# Substitutions in a nanobody designed against gamma-glutamylcyclotransferase

The target was gamma-glutamylcyclotransferase from Deinococcus.

Target sequence: MPADPTPDLPSSVFVYGTLMPDERYSGVASAAGAPERAERATLPGFVLHHLSPEGYPAVTPGAGTVHGWVLHYAPGTWAAALAHLDDLEGLHLRPPLYRRVPATPVTDAGTGRAWVYVYAREARLSAPGAVPVPSGRWTDVPDRHAPTPWPGDETEA

Starting nanobody, numbered sequentially: QVQLVESGGGLVQAGGSLRLSCAASGLPIIVFIMGWFRQAPGKEREFVAAISYLGDTKYADSVKGRFTISRDNSKNTQYLQMNSLKPEDTAVYYCAAGNEKGSAVDDGDLYWGQGTQVTVSS

Structure prediction before any mutation:
Amino acid sequence: MPADPTPDLPSSVFVYGTLMPDERYSGVASAAGAPERAERATLPGFVLHHLSPEGYPAVTPGAGTVHGWVLHYAPGTWAAALAHLDDLEGLHLRPPLYRRVPATPVTDAGTGRAWVYVYAREARLSAPGAVPVPSGRWTDVPDRHAPTPWPGDETEA
Amino acid sequence: QVQLVESGGGLVQAGGSLRLSCAASGLPIIVFIMGWFRQAPGKEREFVAAISYLGDTKYADSVKGRFTISRDNSKNTQYLQMNSLKPEDTAVYYCAAGNEKGSAVDDGDLYWGQGTQVTVSS
């Protein structure tokens, strides 16, 4: 495939929910090889919701700041790690669950470049159970550890 | 082509055991939930059990303590061990799989097997 000279894309992702260290899906972020570095970060220009009963968060553009981590991957592991992350985040679903977009999170070292998964199902955010998280910190959600419900679960009727 | 292939169904006397298997191939997904549903004649399909990619399990109340779901991610295969079977467990059992997060709210995105018959005689 012919390629134009383009800037190198980042091999890092800003995570703010289930993919964060010690959260439910942190194992997916490491499944194809651990990140070589993880650092706390903020992402200005986004707002955070918690989705109940789904049990995971959503970010969308807006007047806020989201708190999370940048996970940095070695070049040899990035493609496989990205495939696992895209898969968890349902980019292949129709409509997609999330979209992956470039972003500029802020760390102690300054502003960097990373990918972020932005929630793609806007109608869900207007429905019951989409709860704003004004602090931008998903760790402030008290029931975030509740298991994702399963299809046909009687408790979700 | 996505295929979910169930095996292990059959006829068993009440109190007996069966082990169902479901092998998945051709899935365009890596991180997925797997589970079982069942449908008796004249009834709606109902949830039986599910197991997440990371091994978390969920069971319908009617089968808790009797059924155990497990998975082998290296083979993309899940298993349902069914003990202390009752005539009420008679149904076609369907294997299902789907995106770990997306399947939480929309069972229309699940992949389905063709089903395997389980018949429990008194």
């Amino acid at each position: 495939m012919p390629a134009d000279p383009t800037p190198d894309l980042p091999s890092s992702v800003f995570v703010y929910g289930t993919l964060m260290p010690d959260e439910r899906y942190s194992g997916v972020a490491s499944a194809a090889g651990a990140p070589e570095r993880a650092e706390r970060a903020t992402l200005p220009g986004f707002v955070l919701h918690h989705l109940s009963p789904e049990g995971y968060p959503a970010v969308t553009p807006g007047a806020g700041t989201v708190h999370g981590w940048v996970l940095h991957y070695a070049p040899g592991t990035w493609a496989a790690a990205l495939a696992h992350l895209d898969d968890l985040e349902g980019l292949h679903l129709r409509p997609p669950l999330y979209r992956r977009v470039p972003a500029t999170p802020v760390t102690d070292a300054g502003t960097g470049r990373a990918w972020v998964y932005v929630y793609a199902r806007e109608a869900r955010l207007s429905a019951p159970g989409a709860v704003p998280v004004p602090s931008g910190r998903w760790t402030d959600v008290p029931d975030r550890h509740a298991p994702t419900p399963w299809p046909g679960d009687e408790t979700e009727a | 082509q996505v295929q979910l292939v169930e095996s292990g169904g059959g006829l068993v006397q009440a109190g007996g055991s069966l082990r169902l298997s479901c092998a998945a191939s051709g899935l365009p997904i890596i991180v997925f939930i797997m589970g079982w549903f069942r449908q008796a004649p004249g009834k709606e399909r109902e949830f039986v059990a599910a197991i997440s990619y990371l091994g978390d399990t969920k069971y319908a109340d009617s089968v808790k303590g009797r059924f155990t779901i497990s998975r082998d991610n290296s083979k993309n295969t899940q298993y349902l061990q069914m003990n202390s079977l009752k005539p009420e467990d008679t149904a076609v059992y369907y294997c299902a799989a789907g995106n770990e997060k997306g399947s939480a709210v929309d069972d229309g995105d699940l992949y389905w097997g063709q089903g395997t018959q389980v018949t429990v005689s008194s």

All structures and effects on binding described here were computed, and none has been tested by experiment.

## 1. Tyr53Arg

When introduced into the starting binder, the first reference, Tyr53Arg was predicted to impair binding severely. In CDR2, Tyr53 had rested against target Val28, whereas the mutant could not be placed reliably. A flexible, charged side chain was probably a poor substitute for a ring on this nonpolar surface.

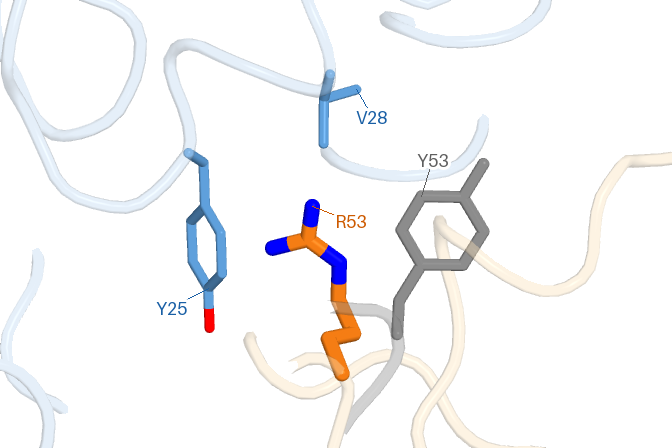
Tyr53Arg near target Tyr25 and Val28, with the old side chain gray, the new one orange and target residues blue. Throughout, dashed lines are the polar contacts of just the one model drawn; the description keeps to bonds found in a majority of the models.

## 2. Asn99Leu

Predicted engagement of the target waned with Asn99Leu. This CDR3 asparagine had touched target Leu93 and hydrogen-bonded to the backbone of target Asp87. The mutant's position was uncertain, but leucine's side chain cannot form such a bond, a plausible reason for the decline.

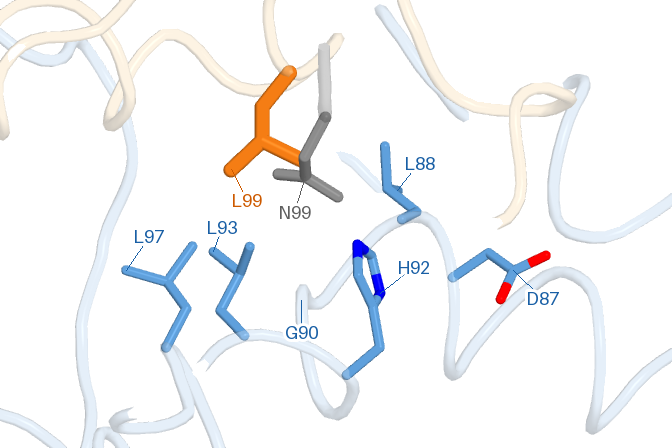
Asn99Leu beside target Asp87, Leu88 and Leu93.

## 3. Ile30Tyr, Ile51Leu and Tyr53Asp

The model suggested that Ile30Tyr, Ile51Leu and Tyr53Asp together greatly hindered recognition. Ile30 in CDR1 had contacted target His84 and bonded through its backbone to Asp87, while Ile51 only grazed target Trp150. No dependable binding mode emerged. Losing the Tyr53 ring again was a likely contributor, though it was not isolated here.

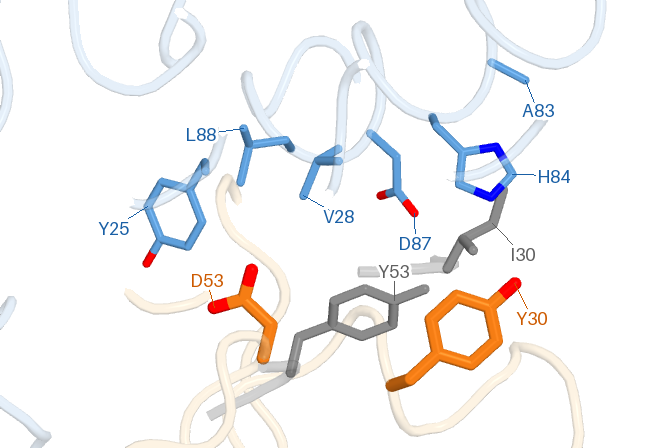
Tyr53Asp and Ile30Tyr, superimposed on the earlier design's pose, near target Val28, His84 and Asp87.

## 4. Ala50Tyr, Asn99Tyr and Lys101Tyr

The binder bearing Ala50Tyr, Asn99Tyr and Lys101Tyr was expected to hold the target far less well than the reference. Ala50 had lain against target Trp150. Lys101 in CDR3 had nestled among target Tyr56, Leu88 and Tyr98 and formed a salt bridge with Glu89. The mutant found no convincing orientation, perhaps because the rings crowded the interface, removed that charge pair and replaced the Asn99 amide.

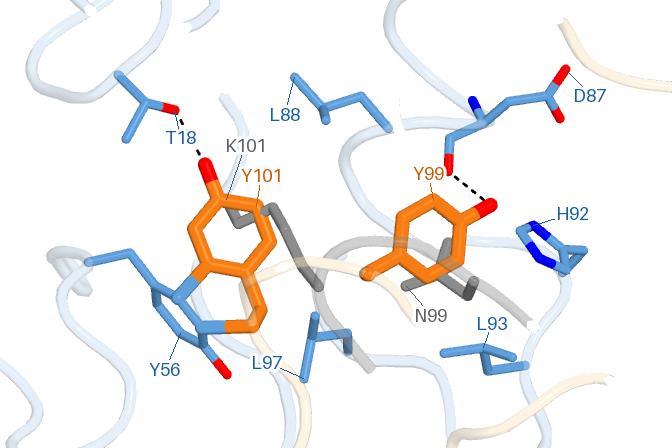
Lys101Tyr and Asn99Tyr near target Tyr56, Asp87, Leu88 and Leu93.

## 5. Phe32Tyr, Gly108Asp and Asp109Asn

Under Phe32Tyr, Gly108Asp and Asp109Asn, computed affinity moved upward. In CDR1, Phe32 had made no consistent contact, but Tyr32 reached target Asp87 and His92. In CDR3, Asn109 stayed against target Leu93 and added a hydrogen bond to the Arg94 backbone, which an amide can donate and a carboxylate cannot. Position 108 had no stable partner before or after. Credit could not be divided, and all three substitutions entered the reference.

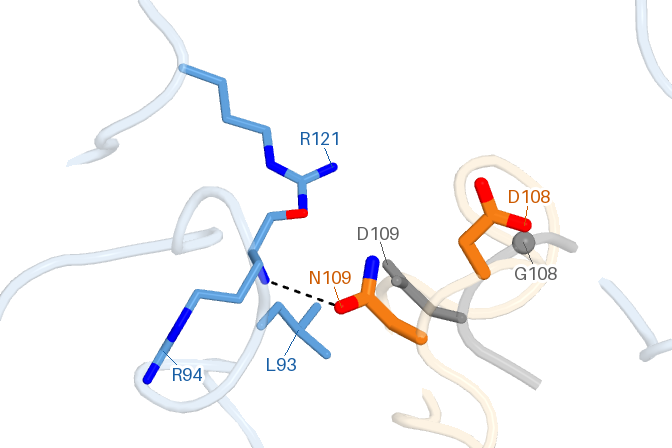
Asp109Asn and Gly108Asp near target Leu93, Arg94 and Arg121.

## 6. Gly102Arg

Gly102Arg had essentially no predicted effect on binding. This CDR3 glycine had brushed target Leu93 and Leu97, and arginine merely skimmed Pro149, Trp150 and Pro151 instead. The long side chain apparently found no firm partner, and the reference was kept.

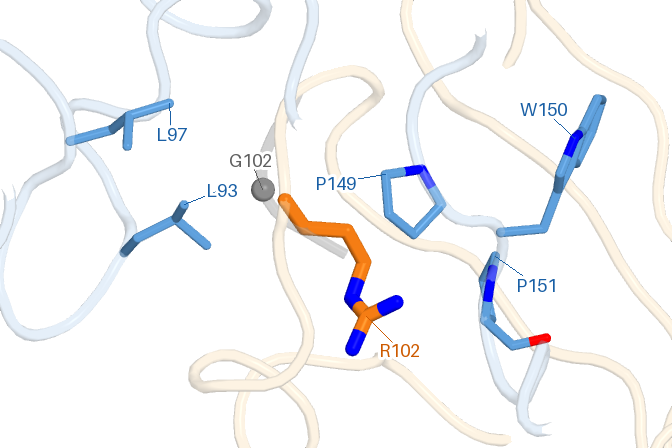
Gly102Arg with target Leu93, Leu97, Pro149, Trp150 and Pro151.

## 7. Ser52Asn

Modelled engagement of the target intensified with Ser52Asn. Ser52 in CDR2 had leaned on target Trp150. Asparagine preserved this contact and also hydrogen-bonded to target Thr148, while binder Tyr32 gained a hydrogen bond to target Asp87. The longer polar side chain probably reached a partner that serine could not. This mutant became the reference.

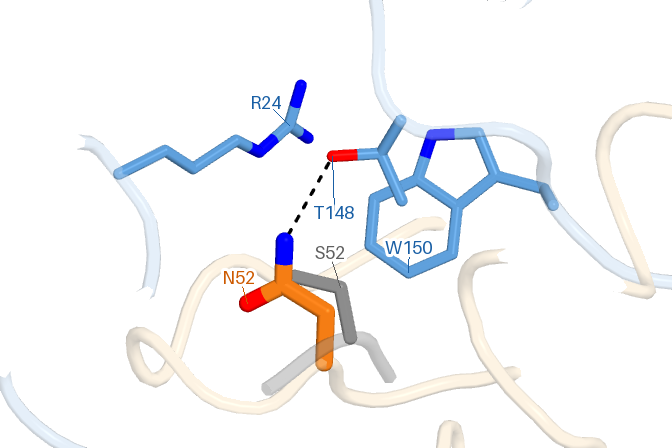
Ser52Asn beside target Arg24, Thr148 and Trp150.

## 8. Tyr32Glu and Tyr53Trp

The model suggested that Tyr32Glu with Tyr53Trp strongly hindered recognition. Glu32 lost the contacts with target Asp87 and His92, plausibly repelled by the aspartate. In the reference, Tyr53 now lay along target Tyr25, Gly27 and Val28 and hydrogen-bonded to the backbone of the latter two. Tryptophan kept only a faint contact with Val28, suggesting that an aromatic ring alone was insufficient.

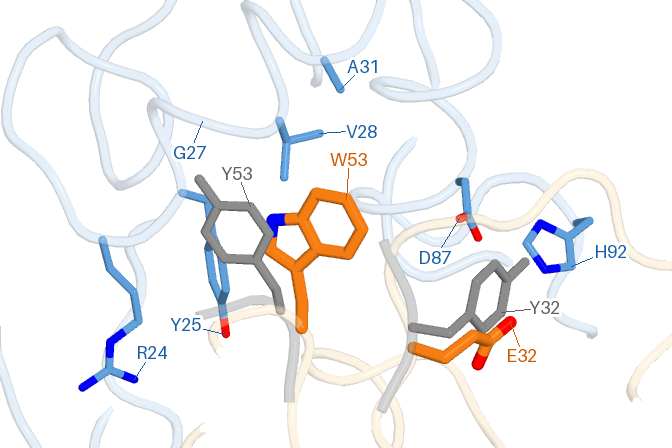
Tyr53Trp and Tyr32Glu near target Tyr25, Gly27, Val28, Asp87 and His92.

## 9. Leu54Asp, Asp56Gly and Tyr111Phe

The binder bearing Leu54Asp, Asp56Gly and Tyr111Phe was predicted to bind about as well as the reference. In CDR2, Asp54 turned a marginal contact with target Arg24 into a salt bridge, while Gly56 gave up most of the contact with target Trp150. Phe111 in CDR3 met target His92 as tyrosine had. Gain and loss may have cancelled, and none of the substitutions was retained.

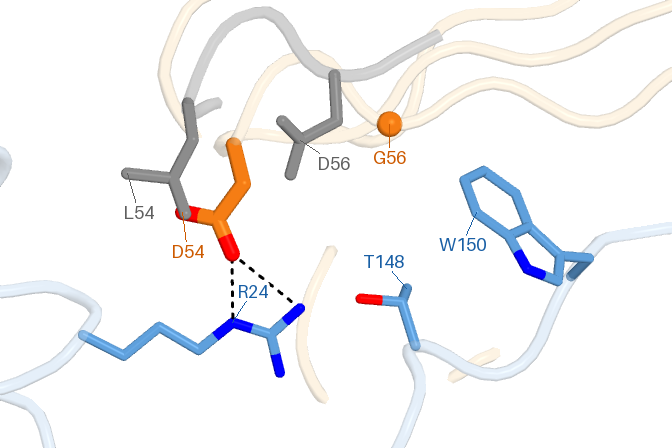
Leu54Asp and Asp56Gly near target Arg24, Thr148 and Trp150.

## 10. Val31Pro, Tyr53Arg and Thr57Pro

Under Val31Pro, Tyr53Arg and Thr57Pro, computed affinity fell steeply. Val31 in CDR1 had touched target Val28 and His84, and Thr57 had been peripheral to target Trp150. The mutant's placement was unresolved. Tyr53Arg had already been damaging alone, and the prolines may additionally have distorted their loops.

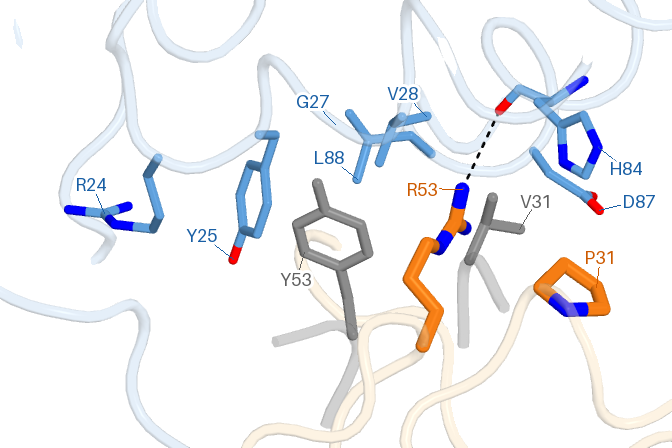
Tyr53Arg and Val31Pro near target Tyr25, Val28 and His84.

## 11. Thr57Leu, Asn99Trp and Glu100Val

Introduced together, Thr57Leu, Asn99Trp and Glu100Val were predicted to impair binding greatly. Position 57 remained marginal. Asn99 had bonded to the backbone of target Asp87 and Leu88, and tryptophan kept only the Asp87 bond while spreading onto Gly90 and His92. Val100 still touched target Tyr25 but lacked the glutamate's hydrogen bond to it, and binder Tyr32 lost its contacts. Added nonpolar surface seemingly could not compensate for these losses.

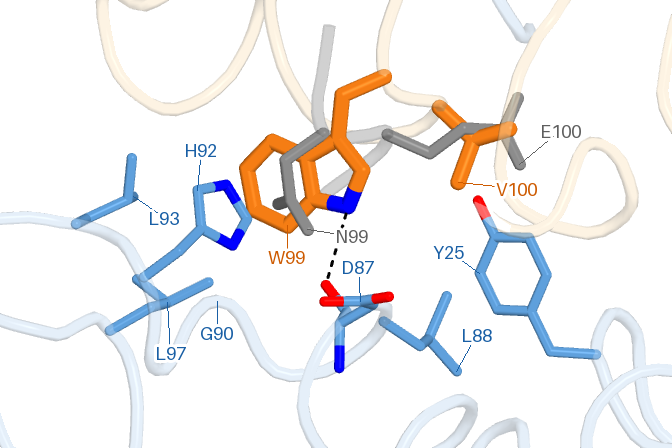
Asn99Trp and Glu100Val near target Tyr25, Asp87, Leu88 and His92.

## 12. Ala50Arg, Asp56Leu and Lys58Phe

Predicted engagement waned sharply with Ala50Arg, Asp56Leu and Lys58Phe. All three original CDR2 residues had bordered target Trp150, but only position 50 still did. Phe58 touched target Asp153 without the salt bridge that lysine had supplied. Losing this charge pair and part of the cover over Trp150 probably contributed.

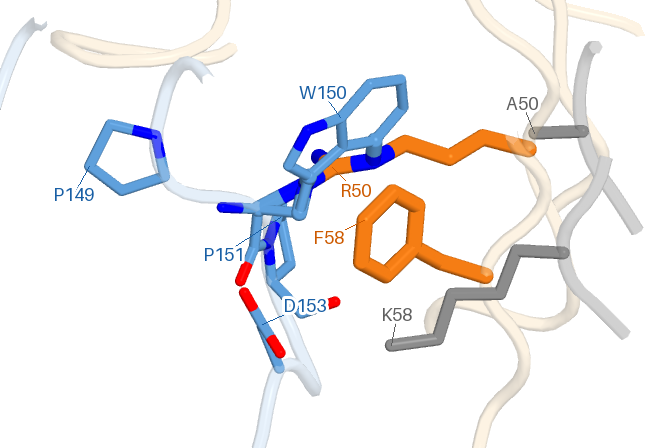
Ala50Arg and Lys58Phe near target Trp150, Pro151 and Asp153.

## 13. Pro28Arg

The model suggested that Pro28Arg left recognition about unchanged. Pro28 in CDR1 had contacted target His84. Arginine added contact with target Ala83, plus a salt bridge and a backbone hydrogen bond to Asp87. However, binder Tyr32 lost its bond to Asp87, and both Tyr32 and Tyr111 left target His92. The exchange appeared to bring no net benefit, and the reference stood.

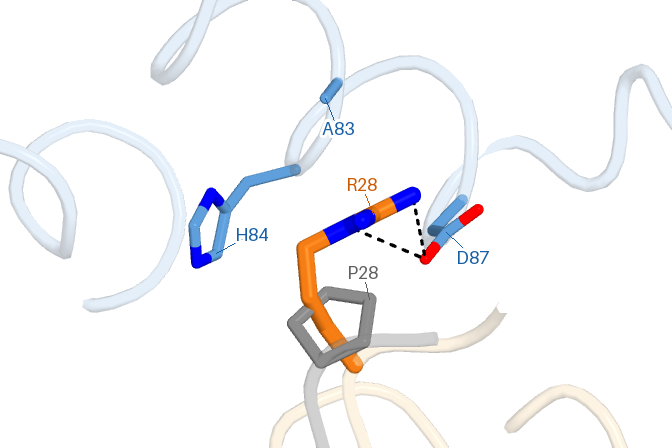
Pro28Arg beside target Ala83, His84 and Asp87.

## 14. Tyr53Gln, Asn99Leu and Ser103Leu

The binder bearing Tyr53Gln, Asn99Leu and Ser103Leu was expected to bind much more weakly than the reference. Gln53 retained only the contact with target Tyr25, and Leu99 touched target Leu88 and Leu93 without hydrogen bonding. Leu103 in CDR3 gained a closer fit to target Pro149 and Pro151, but this apparently could not offset the loss of bonds from positions 53 and 99 to the target backbone.

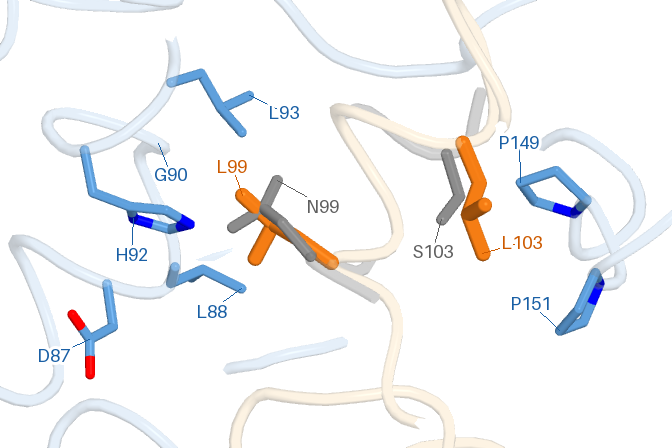
Asn99Leu and Ser103Leu near target Asp87, Leu88, Leu93, Pro149 and Pro151.

## 15. Val31Met and Asp56Leu

Under Val31Met and Asp56Leu, modelled affinity dropped markedly. Met31 still met target Val28 and His84, and Leu56 still met Trp150, so their own contacts did not explain the result. Elsewhere, binder Pro28 lost target His84, and Tyr32 and Tyr111 lost target His92. The longer methionine may have displaced CDR1, though neither substitution was tested alone.

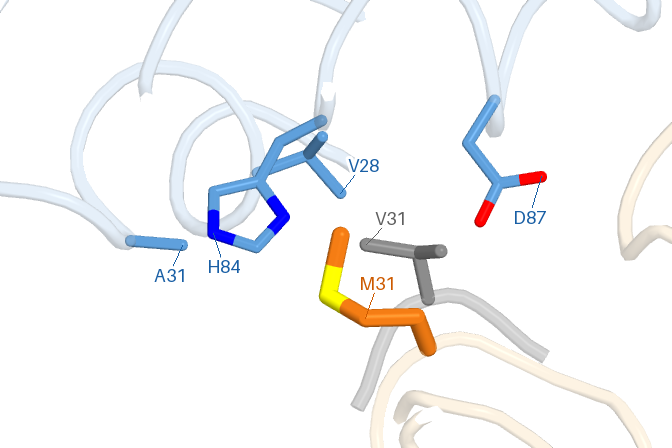
Val31Met near target Val28, Ala31, His84 and Asp87.

## 16. Pro28Arg and Val31Ala

When introduced together, Pro28Arg and Val31Ala were predicted to improve binding greatly. Arg28 again formed a salt bridge with target Asp87 and now also hydrogen-bonded to the Ala83 backbone. Position 31 shifted from target Val28 and His84 to Asp87 and Leu88. Binder Tyr32 kept its bond to Asp87 this time, although Tyr53 lost its bond to target Val28.

Since Pro28Arg alone had been neutral, the gain depended on Val31Ala, either by itself or in partnership. The smaller residue may have let CDR1 settle closer to the target helix. Both substitutions were retained.

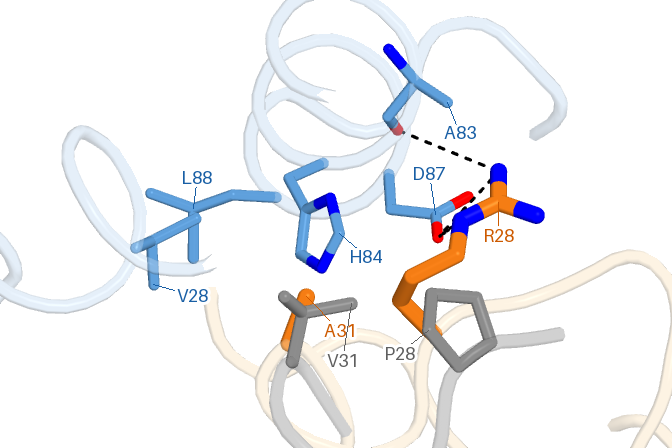
Pro28Arg and Val31Ala near target Ala83, His84, Asp87 and Leu88.

## What the predictions favored

The last mutant was the best overall, with a confidently modelled interface and far stronger predicted binding than the starting nanobody. It carried Pro28Arg, Val31Ala, Phe32Tyr, Ser52Asn, Gly108Asp and Asp109Asn.

Final sequence: QVQLVESGGGLVQAGGSLRLSCAASGLRIIAYIMGWFRQAPGKEREFVAAINYLGDTKYADSVKGRFTISRDNSKNTQYLQMNSLKPEDTAVYYCAAGNEKGSAVDDDNLYWGQGTQVTVSS

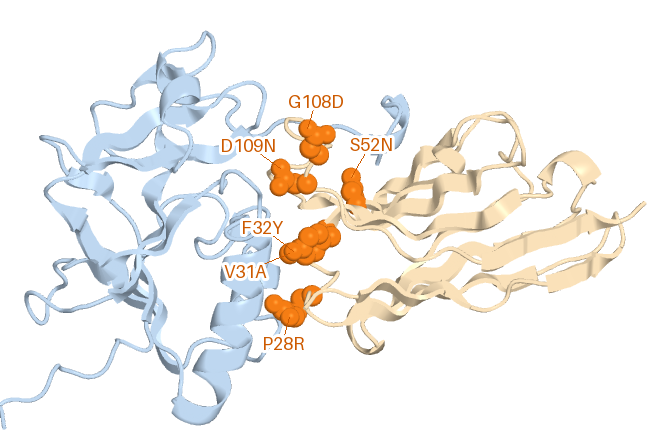
The final complex, with the target pale blue, the binder pale orange and side chains that differ from the start shown as orange spheres.

Around target Asp87, the predictions favored hydrogen-bond donors and positive charge: Arg28 accompanied by a small Ala31, Tyr32, and Asn99 bonded to the target backbone. Nearby, Lys101 paired with target Glu89, and Asn109 reached the backbone of target Arg94. At target Tyr25, Gly27 and Val28, the preferred binder residue was Tyr53, combining a ring with a hydroxyl, while Glu100 also bonded to Tyr25. Target Trp150 was best bordered by compact Ala50, polar Asn52 and Asp56, and Lys58, which paired with target Asp153.

The predictions argued against replacing Tyr53 or Asn99, as every mutant that did so fared worse. Combinations that removed Lys58 or Lys101, enlarged position 50, or placed methionine or proline at 31, glutamate at 32 or leucine at 56 were also disfavored, although individual blame remained uncertain. Extra contacts were no guide to predicted affinity when they came at the cost of established hydrogen bonds.